The target is a DUF4440 domain-containing protein from Sphingomonadaceae: MSEQDVREIVARLETVRMDALLRGDVATLDDITSDRYIHIESTGRRRSKAEFLDGLARAEFRFESFDIEENRIIARPEFAYAVGSYRNRIRTREGLNPVKHARHVRIYEKENGVWRNVFHQATESTT

The starting binder is a nanobody, numbered sequentially along its chain: DVQLVESGGGSVQAGGSLRLSCAASGRTFTRIIMAWFRQAPGKEREFVVAIILFLGSTSYADSVKGRFTISVDNAKDTVYLQMNSLKPEDTAVYYCAAFVLTKDGRLFYDYWGLGTQVTVSS

This is the structural model for those sequences.
């Protein structure tokens, strides 16, 4: 499998993930996310796969908008990472948050022939 | 700031072995991915191997699978590359690279070492 093939797969997974987050589509997120997943929010809050999906399923948070501005994909034979920036607005039980502008990394790993998201970390952008 | 320092390069005959080391100094960041790249004269820099530190997962270029092994000593903040069954085609400057999150948790950066020469003669 070429690096270009991996970049195309991961680019598709990035789109699928963004759409699933916007729709609150937990089943799709469960399918594309590794059981080993670590999620670090821009606030520093750490979640496992189960914690992240459960929060979405219970409407602890939901995405009102989500725009990926930059997303560079770096492919290797057995893993790849997407590095970039995004803007979103999140609604919580406390109300609608201001637009958040952040930088991210997501790591994808090939598990038994299937590519899944194993890591997400964001940090709030100052620009 | 942070420096990655490679060592262990040198000259060997084909079939020989070398072990490269990459030590991180400064300890002002969290390492996420460590990697080795190489560049032969007149060629583009090419990927050799990487490890995702929090998972221990490794990924090797096809040209080195079965011959090269990456390992980590977290106590020394050092990454190793064991190179066995060396071929003249492995002759290159080998660079250590790190993908990190800064100490304050705000930015992701790639850092590169200055490289160490490996020469494999026929």
């Amino acid at each position: 499998m070429s690096e270009q093939d991996v970049r195309e797969i991961v680019a598709r997974l990035e789109t699928v993930r963004m759409d699933a987050l916007l729709r609150g589509d937990v089943a799709t997120l469960d399918d594309i996310t590794s059981d080993r997943y670590i999620h670090i929010e821009s606030t520093g809050r750490r979640r496992s796969k189960a914690e992240f999906l459960d929060g979405l399923a219970r409407a602890e948070f939901r995405f009102e908008s989500f725009d990926i501005e930059e997303n560079r994909i770096i492919a290797r034979p057995e893993f790849a990472y997407a590095v970039g920036s995004y803007r979103n607005r999140i609604r919580t039980r406390e109300g609608l948050n201001p637009v958040k502008h952040a930088r991210h990394v997501r790591i994808y790993e090939k598990e038994n022939g299937v590519w899944r998201n194993v890591f997400h970390q964001a940090t709030e952008s100052t620009t | 700031d942070v420096q990655l320092v490679e060592s262990g390069g040198g000259s060997v005959q084909a079939g020989g072995s070398l072990r490269l080391s990459c030590a991180a100094s400064g300890r002002t960041f969290t390492r996420i991915i460590m990697a080795w790249f190489r560049q032969a004269p007149g060629k583009e820099r090419e990927f050799v191997v990487a490890i995702i530190l929090f998972l221990g997962s490794t990924s090797y270029a096809d040209s080195v699978k079965g011959r090269f092994t990456i390992s980590v000593d977290n106590a020394k903040d050092t990454v190793y590359l064991q190179m066995n069954s060396l071929k003249p085609e492995d002759t290159a400057v080998y660079y250590c690279a790190a993908f990190v999150l800064t100490k304050d948790g705000r930015l992701f950066y790639d850092y590169w070492g200055l490289g160490t020469q490996v020469t494999v003669s026929s």

The site lies mostly on the target's strands, where hydrophobic F79, Y81, V83, V105, I107, V118 and F119 sit among charged residues such as R76, R103 and E109. The nanobody meets it with its CDR loops and part of its framework. Every structure here is computed, and every verdict on binding is drawn from those models rather than from experiment.

The first variant makes I52->D in CDR2, and predicted affinity falls sharply. The isoleucine rests against the target's F79, I107 and E109, whereas the variant cannot be placed reliably. A carboxylate is probably unwelcome beside greasy side chains and another acid.

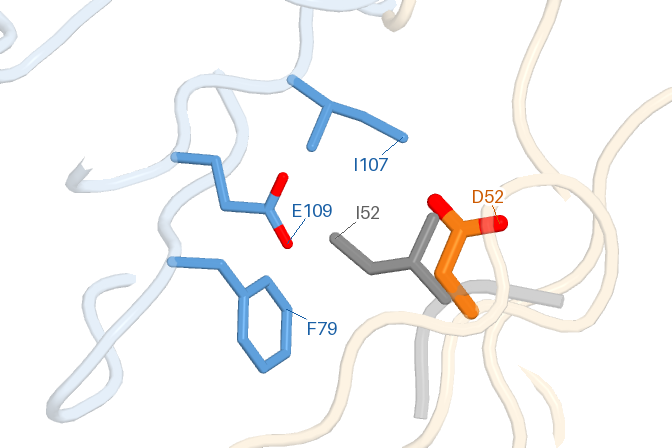
I52->D overlaid on the earlier pose near target F79, I107 and E109, with the old side chain gray, the new one orange and target residues blue. Dashes in these pictures mark polar contacts in a single prediction; the text follows the consensus of the predictions, so the two can differ.

Pairing I52->V with L101->F in CDR3 is predicted to be harmless. Valine keeps the target's F79 and I107 but loses E109, while residue 101 trades the target's Q121 for T123. Keeping a branched hydrophobe at 52 may preserve what matters, but with no net gain, the starting design remains the running best.

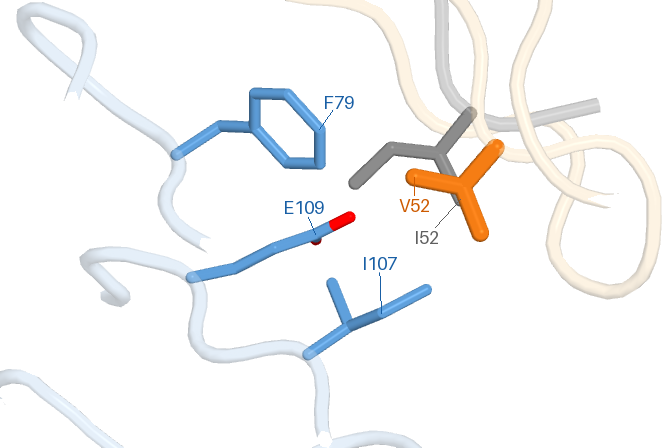
I52->V beside target F79, I107 and E109.

With F54->V in CDR2, the nanobody is expected to be a weaker binder. The phenylalanine lies against the target's F119, and without it the model finds no dependable arrangement. Valine presumably lacks the reach and flat surface to replace that aromatic contact.

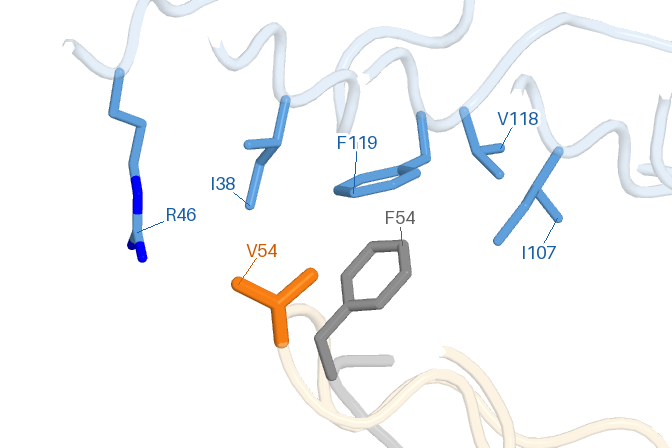
F54->V with target I38, R46, I107, V118 and F119.

I52->Y is predicted to be very harmful, and leaves the binding mode uncertain. The space the isoleucine occupies by the target's F79, I107 and E109 seems to accept a compact hydrophobe but not a large ring.

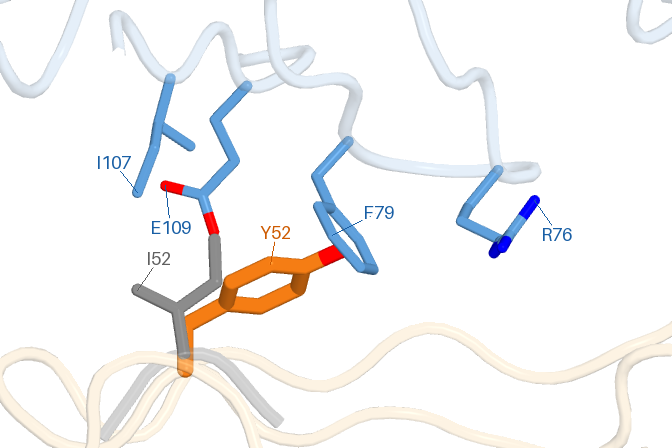
I52->Y overlaid on the earlier pose, with target R76, F79, I107 and E109.

After F99->L in CDR3, predicted affinity rises steeply. Both side chains touch the target's Y81, V83 and V105, so the partners alone do not explain the gain. The smaller leucine may let the surfaces settle together better: the binder's I32 now reaches target V105, and its S59 and K65 form a hydrogen bond and a salt bridge with target E78, though some packing is lost elsewhere. This becomes the running best.

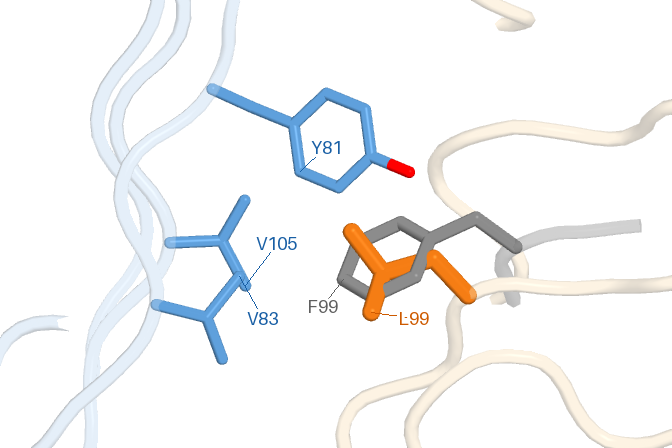
F99->L against target Y81, V83 and V105.

The next variant combines G105->E and Y109->R in CDR3, and is expected to be a stronger binder. The glycine's backbone hydrogen bond to target R103 gives way to a glutamate that only grazes target T126. The tyrosine brushed target R72, while the arginine has no lasting partner. The pose shifts, bringing the binder's I33 and F47 against target F79 and its F37 against target R76. That repositioning may be the benefit, but neither substitution can be credited alone. Both carry forward.

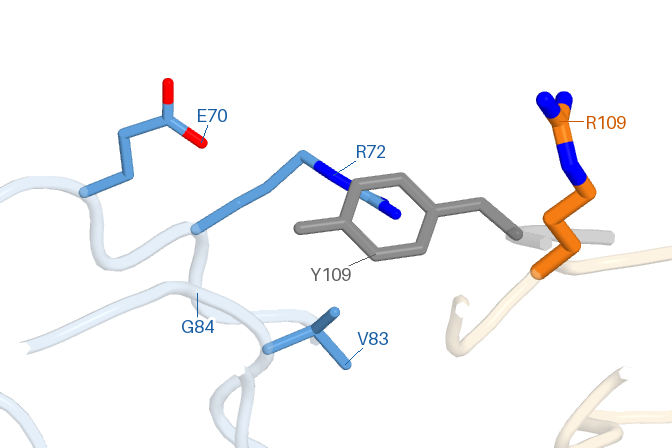
Y109->R with target E70, R72, V83 and G84.

S59->H in CDR2 is predicted to be helpful. In the running best, the serine touches only the target's F79. Histidine keeps that contact, extends to the target's E78 and E109, and hydrogen-bonds to E109. A ring that can both pack and donate a hydrogen bond plausibly suits this aromatic spot flanked by acids. It joins the running best.

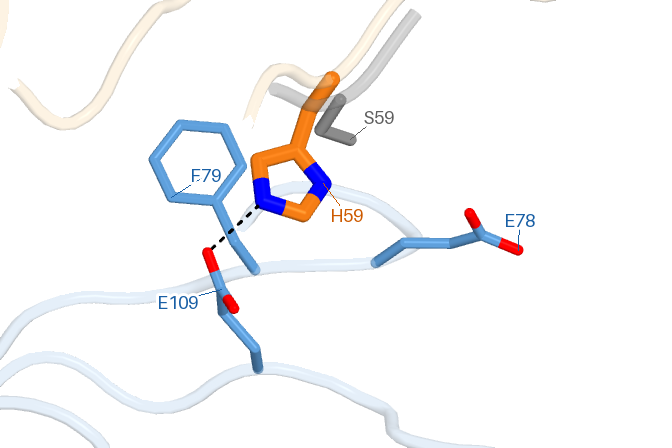
S59->H among target E78, F79 and E109.

Predicted affinity falls with L55->T in CDR2. Leucine lies against the target's R36, I38 and V118, which the shorter, more polar threonine only skims. A new hydrogen bond from the binder's S57 to target R36 apparently cannot make up for the lost packing.

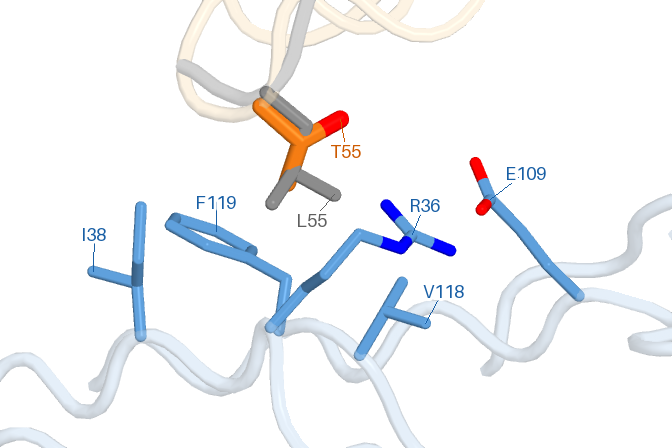
L55->T near target R36, I38, E109, V118 and F119.

Together, I33->Y in CDR1 and R106->N in CDR3 are predicted to be harmful. Tyrosine gains the target's F79 and a hydrogen bond to its Y81, but gives up its I107. Asparagine hydrogen-bonds to target T123, yet loses the arginine's reach to T126 and the backbone of E124. Either loss could be responsible.

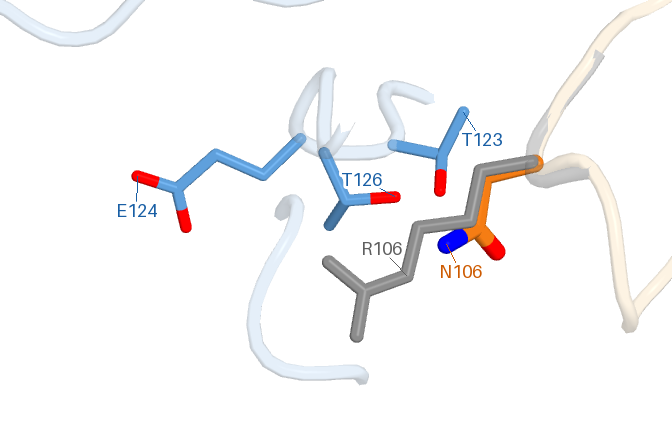
R106->N beside target T123, E124 and T126.

L107->V in CDR3 leaves predicted affinity about level. Both residues lean on the target's R103, so the shorter hydrophobe seems sufficient. The running best keeps its leucine.

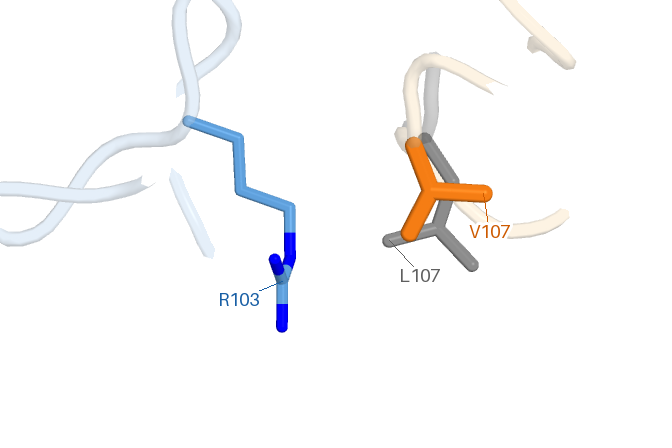
L107->V next to target R103.

A variant carrying R106->L and F108->K in CDR3 is expected to bind more weakly. Leucine abandons the arginine's contacts with target T123, E124 and T126, and just brushes R103. The phenylalanine spanned the target's R103, H104, V105, Q121 and T123, whereas lysine makes only glancing contact with its R72. The salt bridge from the binder's D110 to R72 also disappears. The loop seems to lose much of its grip, though the blame cannot be divided.

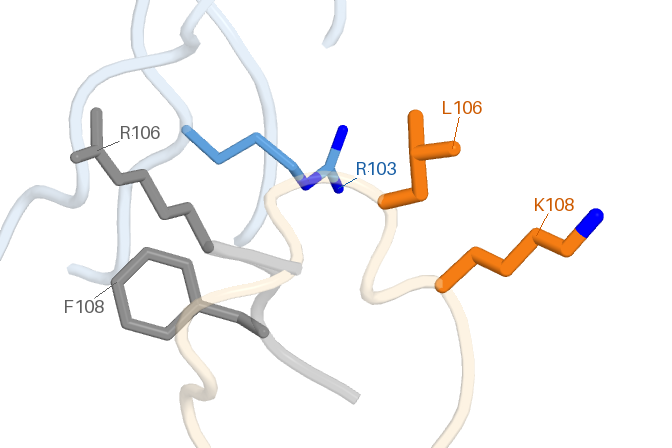
F108->K and R106->L near target R103, with the old binder laid onto the new pose.

On its own, I33->F lowers predicted affinity. Like the tyrosine before it, phenylalanine touches the target's F79 and Y81 but loses its I107. This suggests that a branched aliphatic side chain fits here better than a ring.

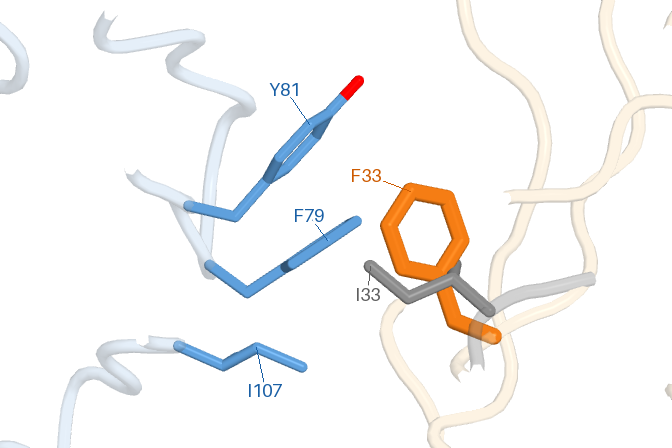
I33->F with target F79, Y81 and I107.

L101->V is predicted to be harmless. Leucine's contact with target T123 fades to a light touch on Q121 and T123, while the binder's R106 gains a backbone hydrogen bond to T123 and its F108 reaches target A122. Those neighbours may compensate, and the running best stands.

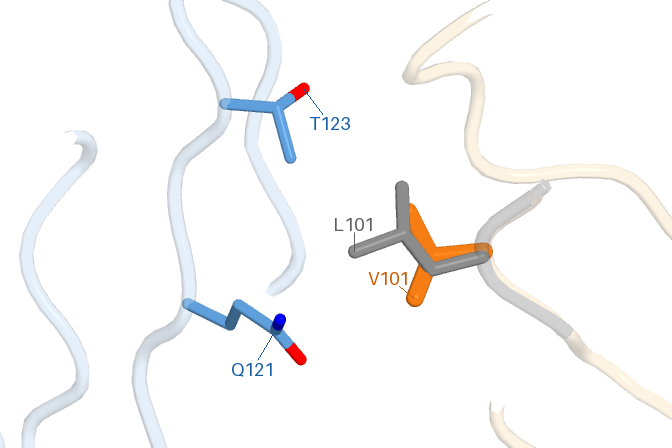
L101->V near target Q121 and T123.

When I52->Y is combined with S57->P in CDR2, predicted affinity plunges. The isoleucine touched the target's I107 and E109, and the serine hydrogen-bonded to E109, but the variant has no trustworthy pose. Proline cannot supply that bond, although the tyrosine alone was already very damaging in the starting design.

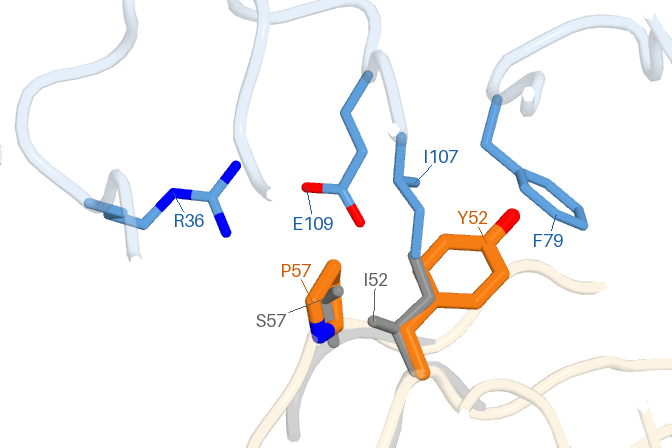
I52->Y and S57->P overlaid on the earlier pose, with target R36, F79, I107 and E109.

F108->W makes little difference to predicted affinity. Tryptophan keeps the phenylalanine's partners, adds the target's V83 and A122, and hydrogen-bonds to its Q121, while the binder's R106 loses target T126. There seems to be room for a larger ring, but broader contact brings no clear gain, and the substitution is not kept.

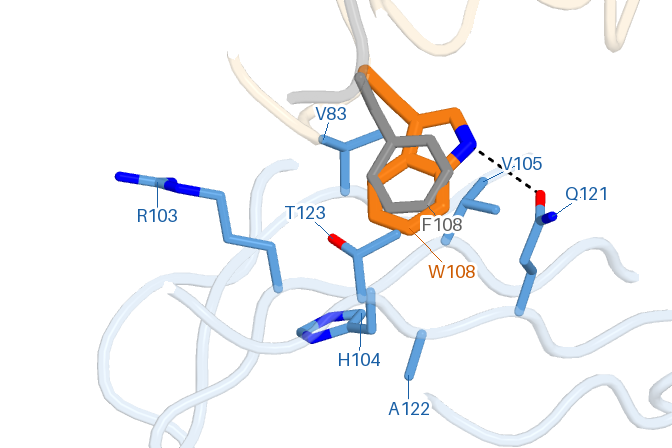
F108->W with target V83, R103, H104, V105, Q121, A122 and T123.

The best design overall carries S59->H, F99->L, G105->E and Y109->R. It has a confidently modelled interface and is expected to be a much stronger binder than the start: DVQLVESGGGSVQAGGSLRLSCAASGRTFTRIIMAWFRQAPGKEREFVVAIILFLGSTHYADSVKGRFTISVDNAKDTVYLQMNSLKPEDTAVYYCAALVLTKDERLFRDYWGLGTQVTVSS

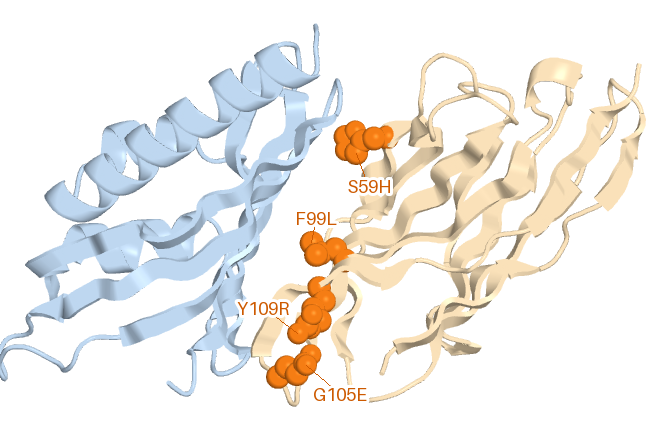
The final complex, with the target pale blue, the binder pale orange and side chains that differ from the start as orange spheres.

Against this target, the predictions favor aliphatic side chains on the central hydrophobic patch: isoleucine at binder positions 33 and 52 by target I107, and leucine at 99 over target Y81 and V83. They favor phenylalanine at 54 against target F119, leucine at 55 against target I38 and V118, and an aromatic at 108 across the strands bearing target V105 and Q121.

Among polar residues, the models prefer histidine at binder position 59, which joins S57 in hydrogen-bonding to target E109, and E105 with R109 as a pair. The binder's R106 looks worth keeping, though it was never changed alone, while positions 101 and 107 tolerate valine. The choices to avoid are phenylalanine at 33 or 99, aspartate or tyrosine at 52, and shorter side chains at 54 or 55.